# Edits to a helical minibinder against YajD

A helix-borne tryptophan, accompanied by other aromatic residues and several arginines, marked the binding site on YajD, a putative HNH nuclease from Bifidobacterium. The sequence used may represent one domain of the protein. All structures and binding effects described here were computed, and none was measured.

Target: MPGKPRARCSHPGCTLKAVRDGLCDRHQRQPWQHPSAHTRMRAEYSAEWRRVRCFVLERDHHACRRCGRTGCHIVDHIIPIGAGGAFLDPNNCQTLCEQCNDWKNADDRRRYPKIFH

Starting design: MSEEEYERLYREARAFAREFDRLYRRAEREGREAQRELERYFRFVLSYFAPQPDGLDLFFEILEEL

That tryptophan, target W49, met helix 3 of the 66-residue binder, while helices 1 and 2 contacted other parts of the site. Each mutant was made from the reference, the best design up to that point, and compared with it.

## A50D, D54R and L56M

Predicted binding was greatly reduced by A50D, D54R and L56M. Binder A50 had only grazed target H77 and I81, D54 had formed a salt bridge with target R53 and a hydrogen bond with H73, and L56 had rested against target W49 and F87. The mutant could not be placed reliably, leaving its contacts and the responsible edit unknown.

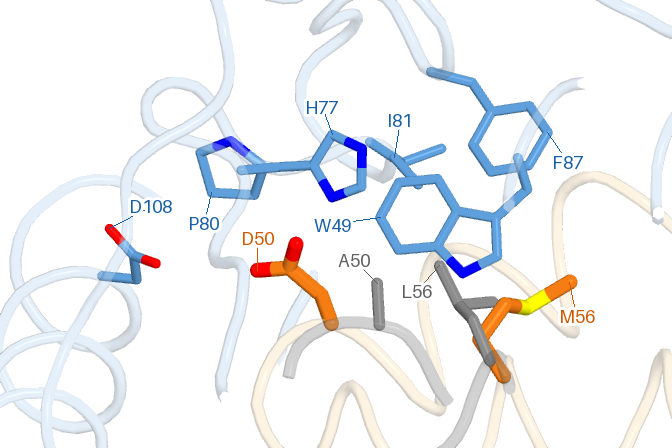
A50D and L56M overlaid on the reference pose near target W49, H77, I81 and F87, with old side chains gray, new ones orange and target residues blue. Each close-up shows one of several predicted models, with close polar atoms joined by dashes; only those that persist from model to model count as bonds in the text.

## R43N, P51E and D54R

The combination of R43N, P51E and D54R was computed to be strongly unfavorable. Binder R43 had lain against target W32, the backbone of P51 had hydrogen-bonded to target N101 and N105, and D54 had paired with target R53. No dependable pose emerged. The shorter asparagine may have covered the tryptophan poorly, and replacing proline may have loosened the end of helix 2.

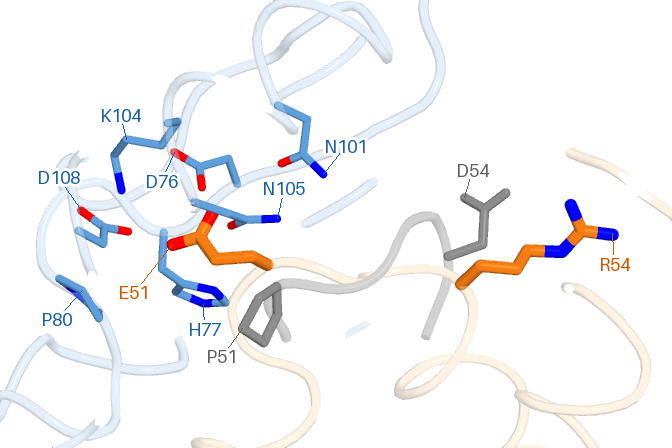
P51E and D54R overlaid on the reference pose near target D76, N101, K104 and N105.

## F60E, L63Y and E64Q

F60E, L63Y and E64Q, all in helix 3, were predicted to weaken binding severely. Binder F60 had nestled among target Y45, S46, W49 and F87, L63 had touched target R42, and E64 had engaged target S46 and R50. The binding mode became uncertain. Plausibly, a carboxylate was ill suited to the aromatic cluster, while neutral glutamine could not preserve the salt bridge to R50.

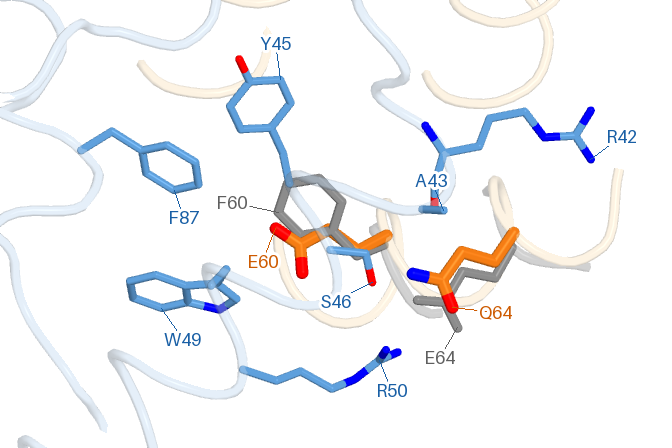
F60E and E64Q overlaid on the reference pose near target Y45, S46, W49, R50 and F87.

## F42Y, L56M and E64P

The mutant carrying F42Y, L56M and E64P was far inferior by the score. Binder F42 had contacted target M41 and Y45, and L56 had contacted target W49 and F87. Although no trustworthy complex was obtained, proline at position 64 would remove the charge facing target R50 and could distort helix 3. The new hydroxyl at position 42 might also have been costly to bury.

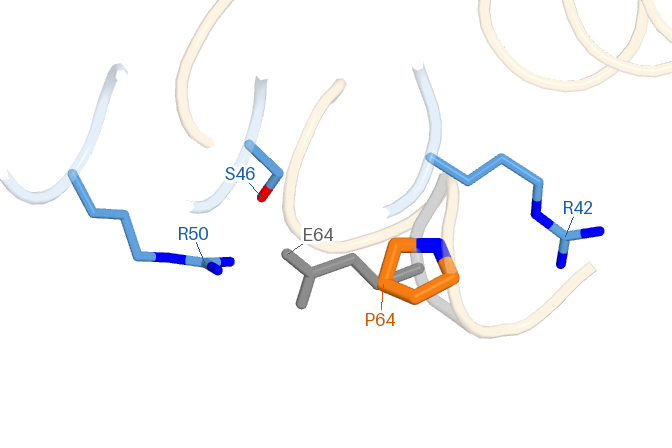
E64P overlaid on the reference pose near target R42, S46 and R50.

## Y24N, E39T and L46Q

Y24N, E39T and L46Q were expected to reduce affinity sharply. Binder Y24, in helix 1, had lain against target T39 and hydrogen-bonded to its backbone. In helix 2, E39 had touched target W32, and L46 had fitted against W32, I81 and F87. The mutant's placement was unresolved, but smaller or more polar side chains probably covered these surfaces less well.

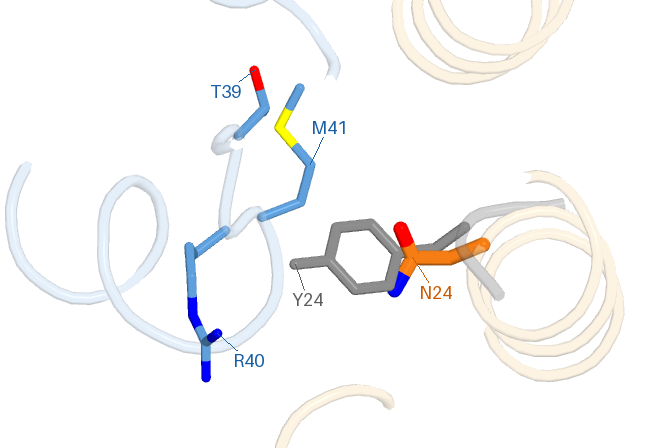
Y24N overlaid on the reference pose near target T39, R40 and M41.

## S47F, A50D and D54R

Predicted binding was greatly improved by S47F, A50D and D54R, and this mutant became the reference. Binder F47 exchanged the serine's hydrogen bond to the target G82 backbone for packing against I81 and G82. Where alanine had made little contact, D50 sat against target P80 and I81 and hydrogen-bonded to the backbone of I81 and G82. R54 lost the aspartate's links to target R53 and H73 and found no stable partner. The pose shifted, bringing binder F20 against target Y45, and binder Y24 against target M41 and the R40 backbone.

The gain plausibly came from a ring covering the target loop while a carboxylate accepted hydrogen bonds from its backbone amides. A50D and D54R had also appeared in the first mutant, with L56M in place of S47F, so their effect evidently depended on the accompanying edit.

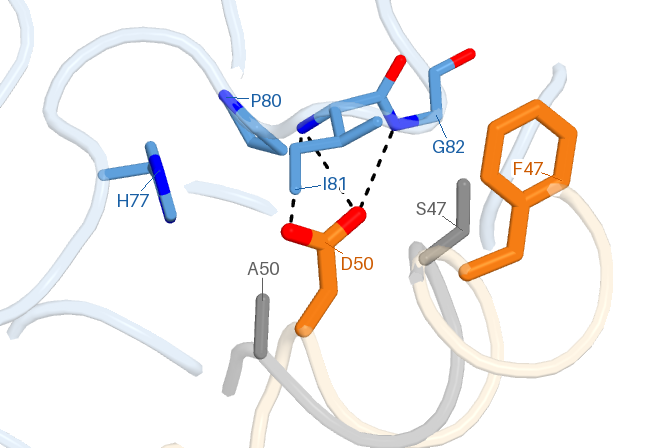
A50D and S47F beside target H77, P80, I81 and G82.

## D21H, R32L and L46A

Together, D21H, R32L and L46A were predicted to weaken binding greatly. Binder D21 had formed a salt bridge with target R42, L46 had rested on target I81 and F87, and R32 had had no lasting target contact. The mutant lacked a credible pose. Histidine would give up the negative charge, and alanine would probably leave a gap at the hydrophobic patch.

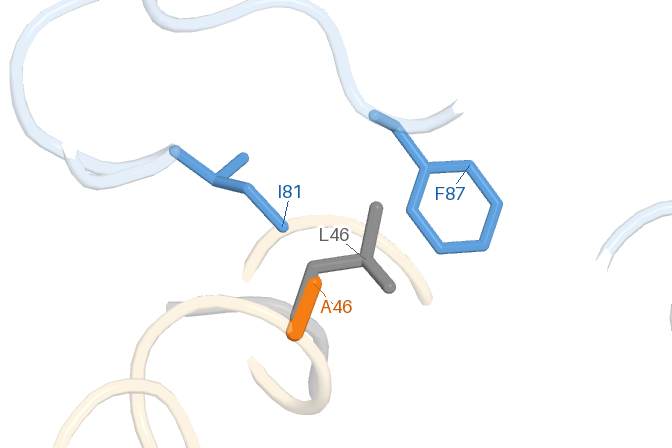
L46A overlaid on the reference pose near target I81 and F87.

## M1A, E39M and L46V

M1A, E39M and L46V were computed to be highly unfavorable. The backbone of binder M1 had hydrogen-bonded to target E98, and binder E39 to target Y45. The new arrangement could not be established. Methionine would be a poor partner for the tyrosine hydroxyl, and valine, though hydrophobic, may have been too short to replace L46 against target I81 and F87.

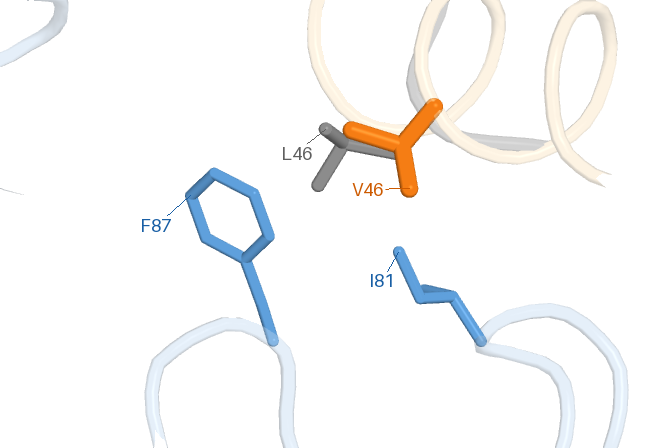
L46V overlaid on the reference pose near target I81 and F87.

## Y24F, D57E and E64I

With Y24F, D57E and E64I, predicted binding fell steeply. Binder Y24 had lain along target T39, M41 and R42, hydrogen-bonding to the backbone of R40 and R42. Binder D57 had linked target W49 and R53, and E64 had paired with target R50. No reliable pose was found. Removing the tyrosine hydroxyl, lengthening the acid at 57 or removing the charge at 64 could each have disrupted a polar contact.

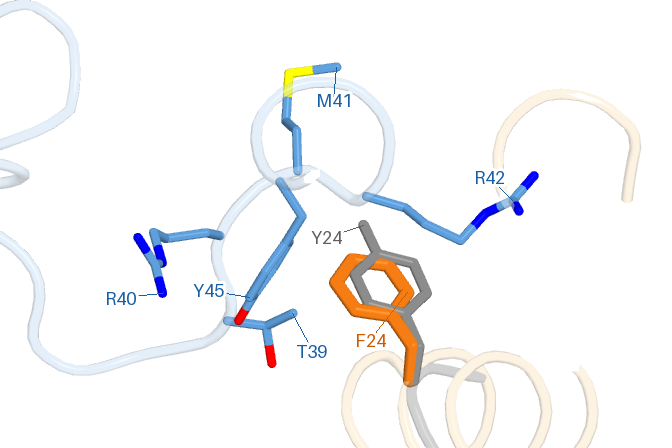
Y24F overlaid on the reference pose near target T39, R40, M41 and R42.

## D21E, L46W and D57E

D21E, L46W and D57E were expected to lower affinity substantially. The binder adopted a different pose, in which W46 lay against target R42 and Y45 instead of the leucine's partners, I81 and F87. Neither glutamate kept a stable contact, so the aspartates' links to target R42, W49 and R53 were lost despite conserved charge. The bulky indole may have forced the move, although no mutant tested it alone.

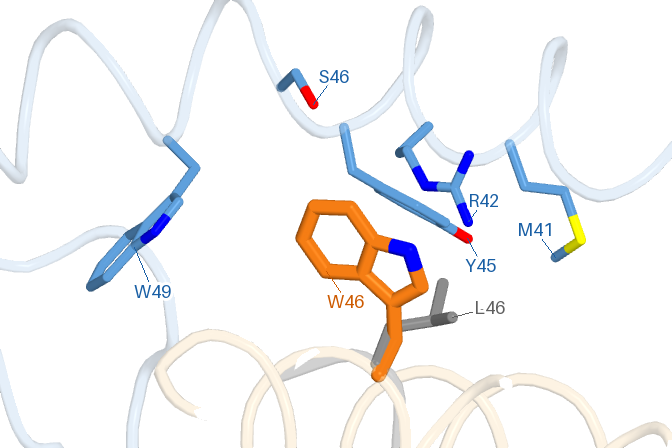
L46W near target M41, R42, Y45 and W49, with the old binder overlaid on the new pose.

## Q35R, F47W and D57V

Predicted binding was much reduced by Q35R, F47W and D57V. Binder Q35 had touched target T39, and F47 had covered target I81 and G82. The model did not settle on a convincing complex. Valine could not reproduce the hydrogen bond from D57 to target W49 or its salt bridge to R53, and tryptophan may have been too large for the loop.

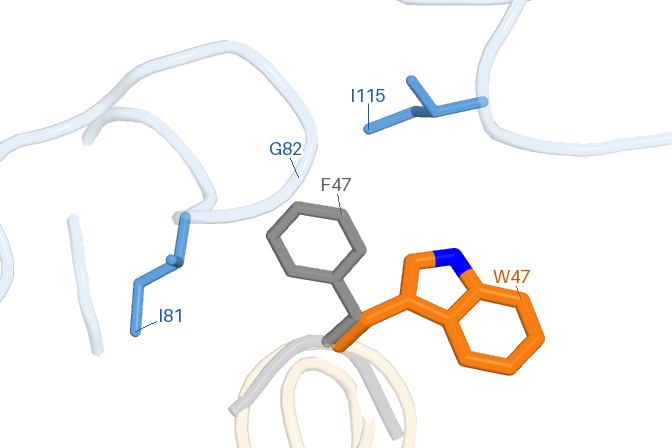
F47W overlaid on the reference pose near target I81, G82 and I115.

## L38F, L63K and E64M

The mutant with L38F, L63K and E64M was markedly inferior by the score. Binder L38 had only brushed target T39 and Y45, whereas L63 had contacted target R42 through both packing and a backbone hydrogen bond. The pose was indeterminate. Adding a positive charge beside R42 while removing the acid opposite target R50 probably suited this basic surface poorly.

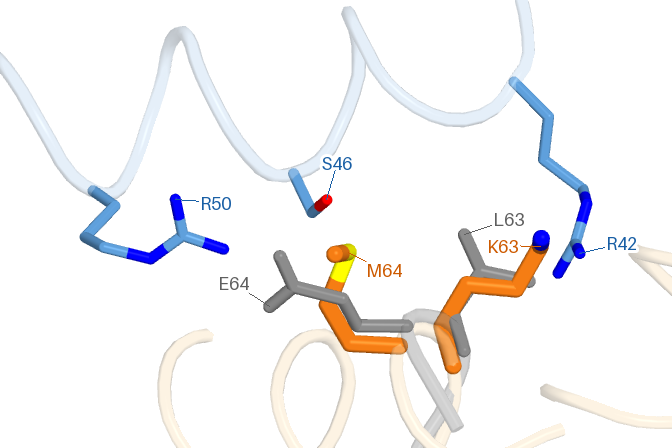
E64M and L63K overlaid on the reference pose near target R42, S46 and R50.

## A27H, P53G and E64R

A27H, P53G and E64R were predicted to weaken binding considerably. Binder A27 had been in marginal contact with target T39, and P53 had rested on target I74. No well-defined complex resulted. Glycine may have made the start of helix 3 too flexible, and arginine at 64 could have turned attraction to target R50 into repulsion.

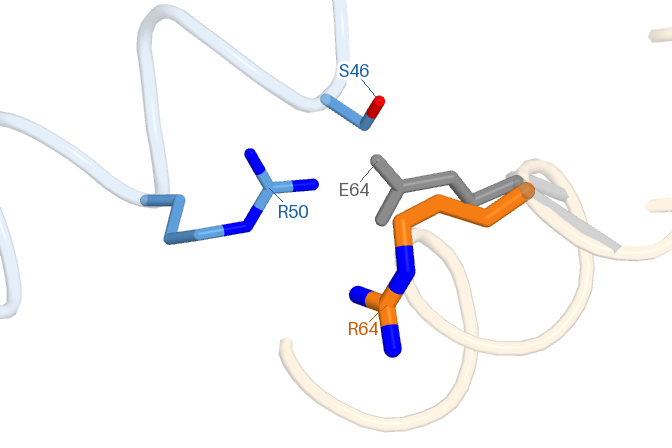
E64R overlaid on the reference pose near target S46 and R50.

## E39D, F42W and L66F

The edits E39D, F42W and L66F were computed to be very unfavorable. Binder D39, perhaps too short, only grazed target Y45, to which the glutamate had hydrogen-bonded. W42 retained contact with Y45 but lost target F87, while F66 kept the backbone hydrogen bond to target R42.

The pose shifted, bringing binder F20 against target R42, and binder Y24 and E28 against target H38. These gains apparently did not offset the losses, which included hydrogen bonds from Y24 to the target R40 backbone and from the binder L63 backbone to R42.

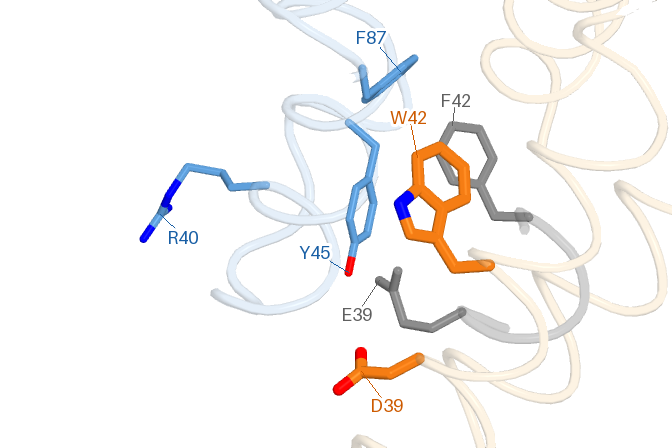
F42W and E39D beside target R40, Y45 and F87.

## E39W, P51E and E64M

A large drop in affinity was expected from E39W, P51E and E64M. Binder E39 had hydrogen-bonded to target Y45, the P51 backbone to target N105, and E64 had paired with target R50. The mutant could not be positioned with confidence. Replacing both interacting glutamates with largely nonpolar residues offered a plausible explanation, while the role of P51E remained unclear.

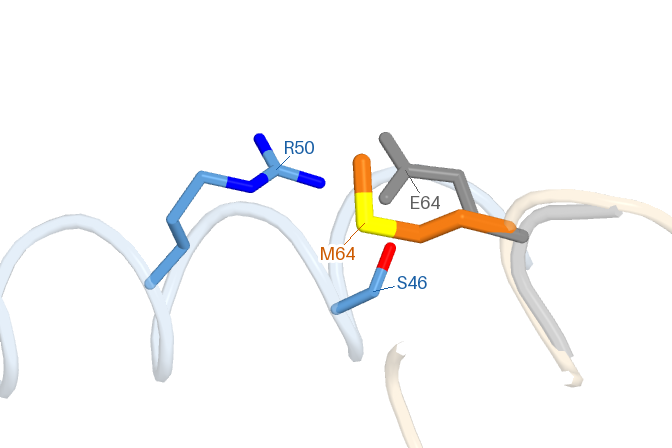
E64M overlaid on the reference pose near target S46 and R50.

## A15E, P51Y and Q52E

A15E, P51Y and Q52E were predicted to strengthen binding, and this mutant became the reference. Binder Y51 kept the backbone hydrogen bond to target N105 and added packing against F116, so proline was not essential there. Unlike the glutamine before it, binder E52 engaged the target, hydrogen-bonding to N101 and N105 despite the like charge of nearby D102. Position 15 had no stable target contact before or after.

Binder D50 also gained contact with target F116, and P53 with target D76 and N101. Aromatic packing and a new acceptor for the asparagine amides probably explained the gain, though their contributions were not separated.

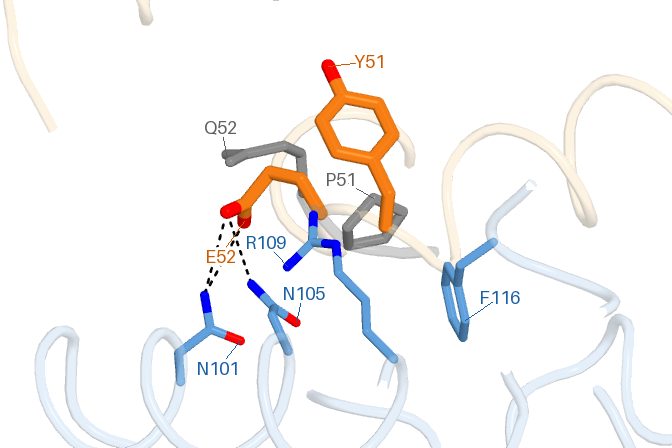
P51Y and Q52E beside target N101, N105, R109 and F116.

## The final design

The best design carried A15E, S47F, A50D, P51Y, Q52E and D54R. Its predicted binding was far better than that of the starting design, and its interface was modelled with confidence. In this complex, binder R54 lay against target I74 and formed salt bridges with E98 and D102.

Final design: MSEEEYERLYREAREFAREFDRLYRRAEREGREAQRELERYFRFVLFYFDYEPRGLDLFFEILEEL

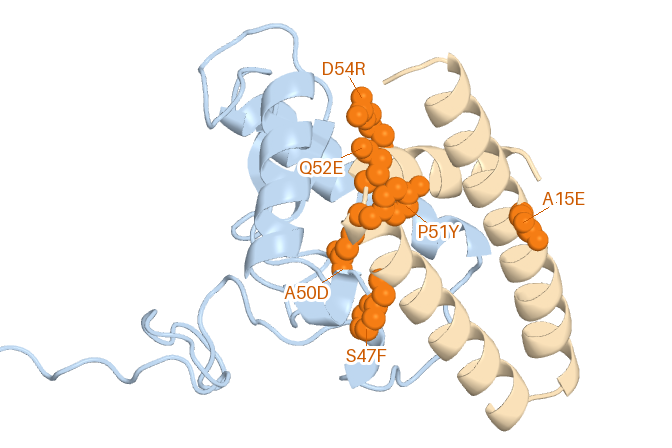
The final complex, with the target pale blue, the binder pale orange and side chains that differ from the start shown as orange spheres.

## What the predictions favored

The predictions favored hydrophobic side chains of matched size: binder F42 and F60 at the aromatic cluster around target Y45, W49 and F87, L46 against target I81 and F87, F47 over target I81 and G82, and Y51 against target F116. Acids at binder positions 21, 57 and 64 complemented target R42, R53 and R50, respectively. Hydrogen bonds were supplied by binder Y24 to the target R40 and R42 backbone, E39 to target Y45, D50 to the target I81 and G82 backbone, and E52 to target N101 and N105.

Disfavored mutants included those that removed or lengthened the acids facing arginines, shortened or replaced E39, removed the Y24 hydroxyl, resized L46 or made it polar, enlarged F42 or F47, or charged position 60. Because edits always came in groups, these preferences remained inferences rather than isolated effects.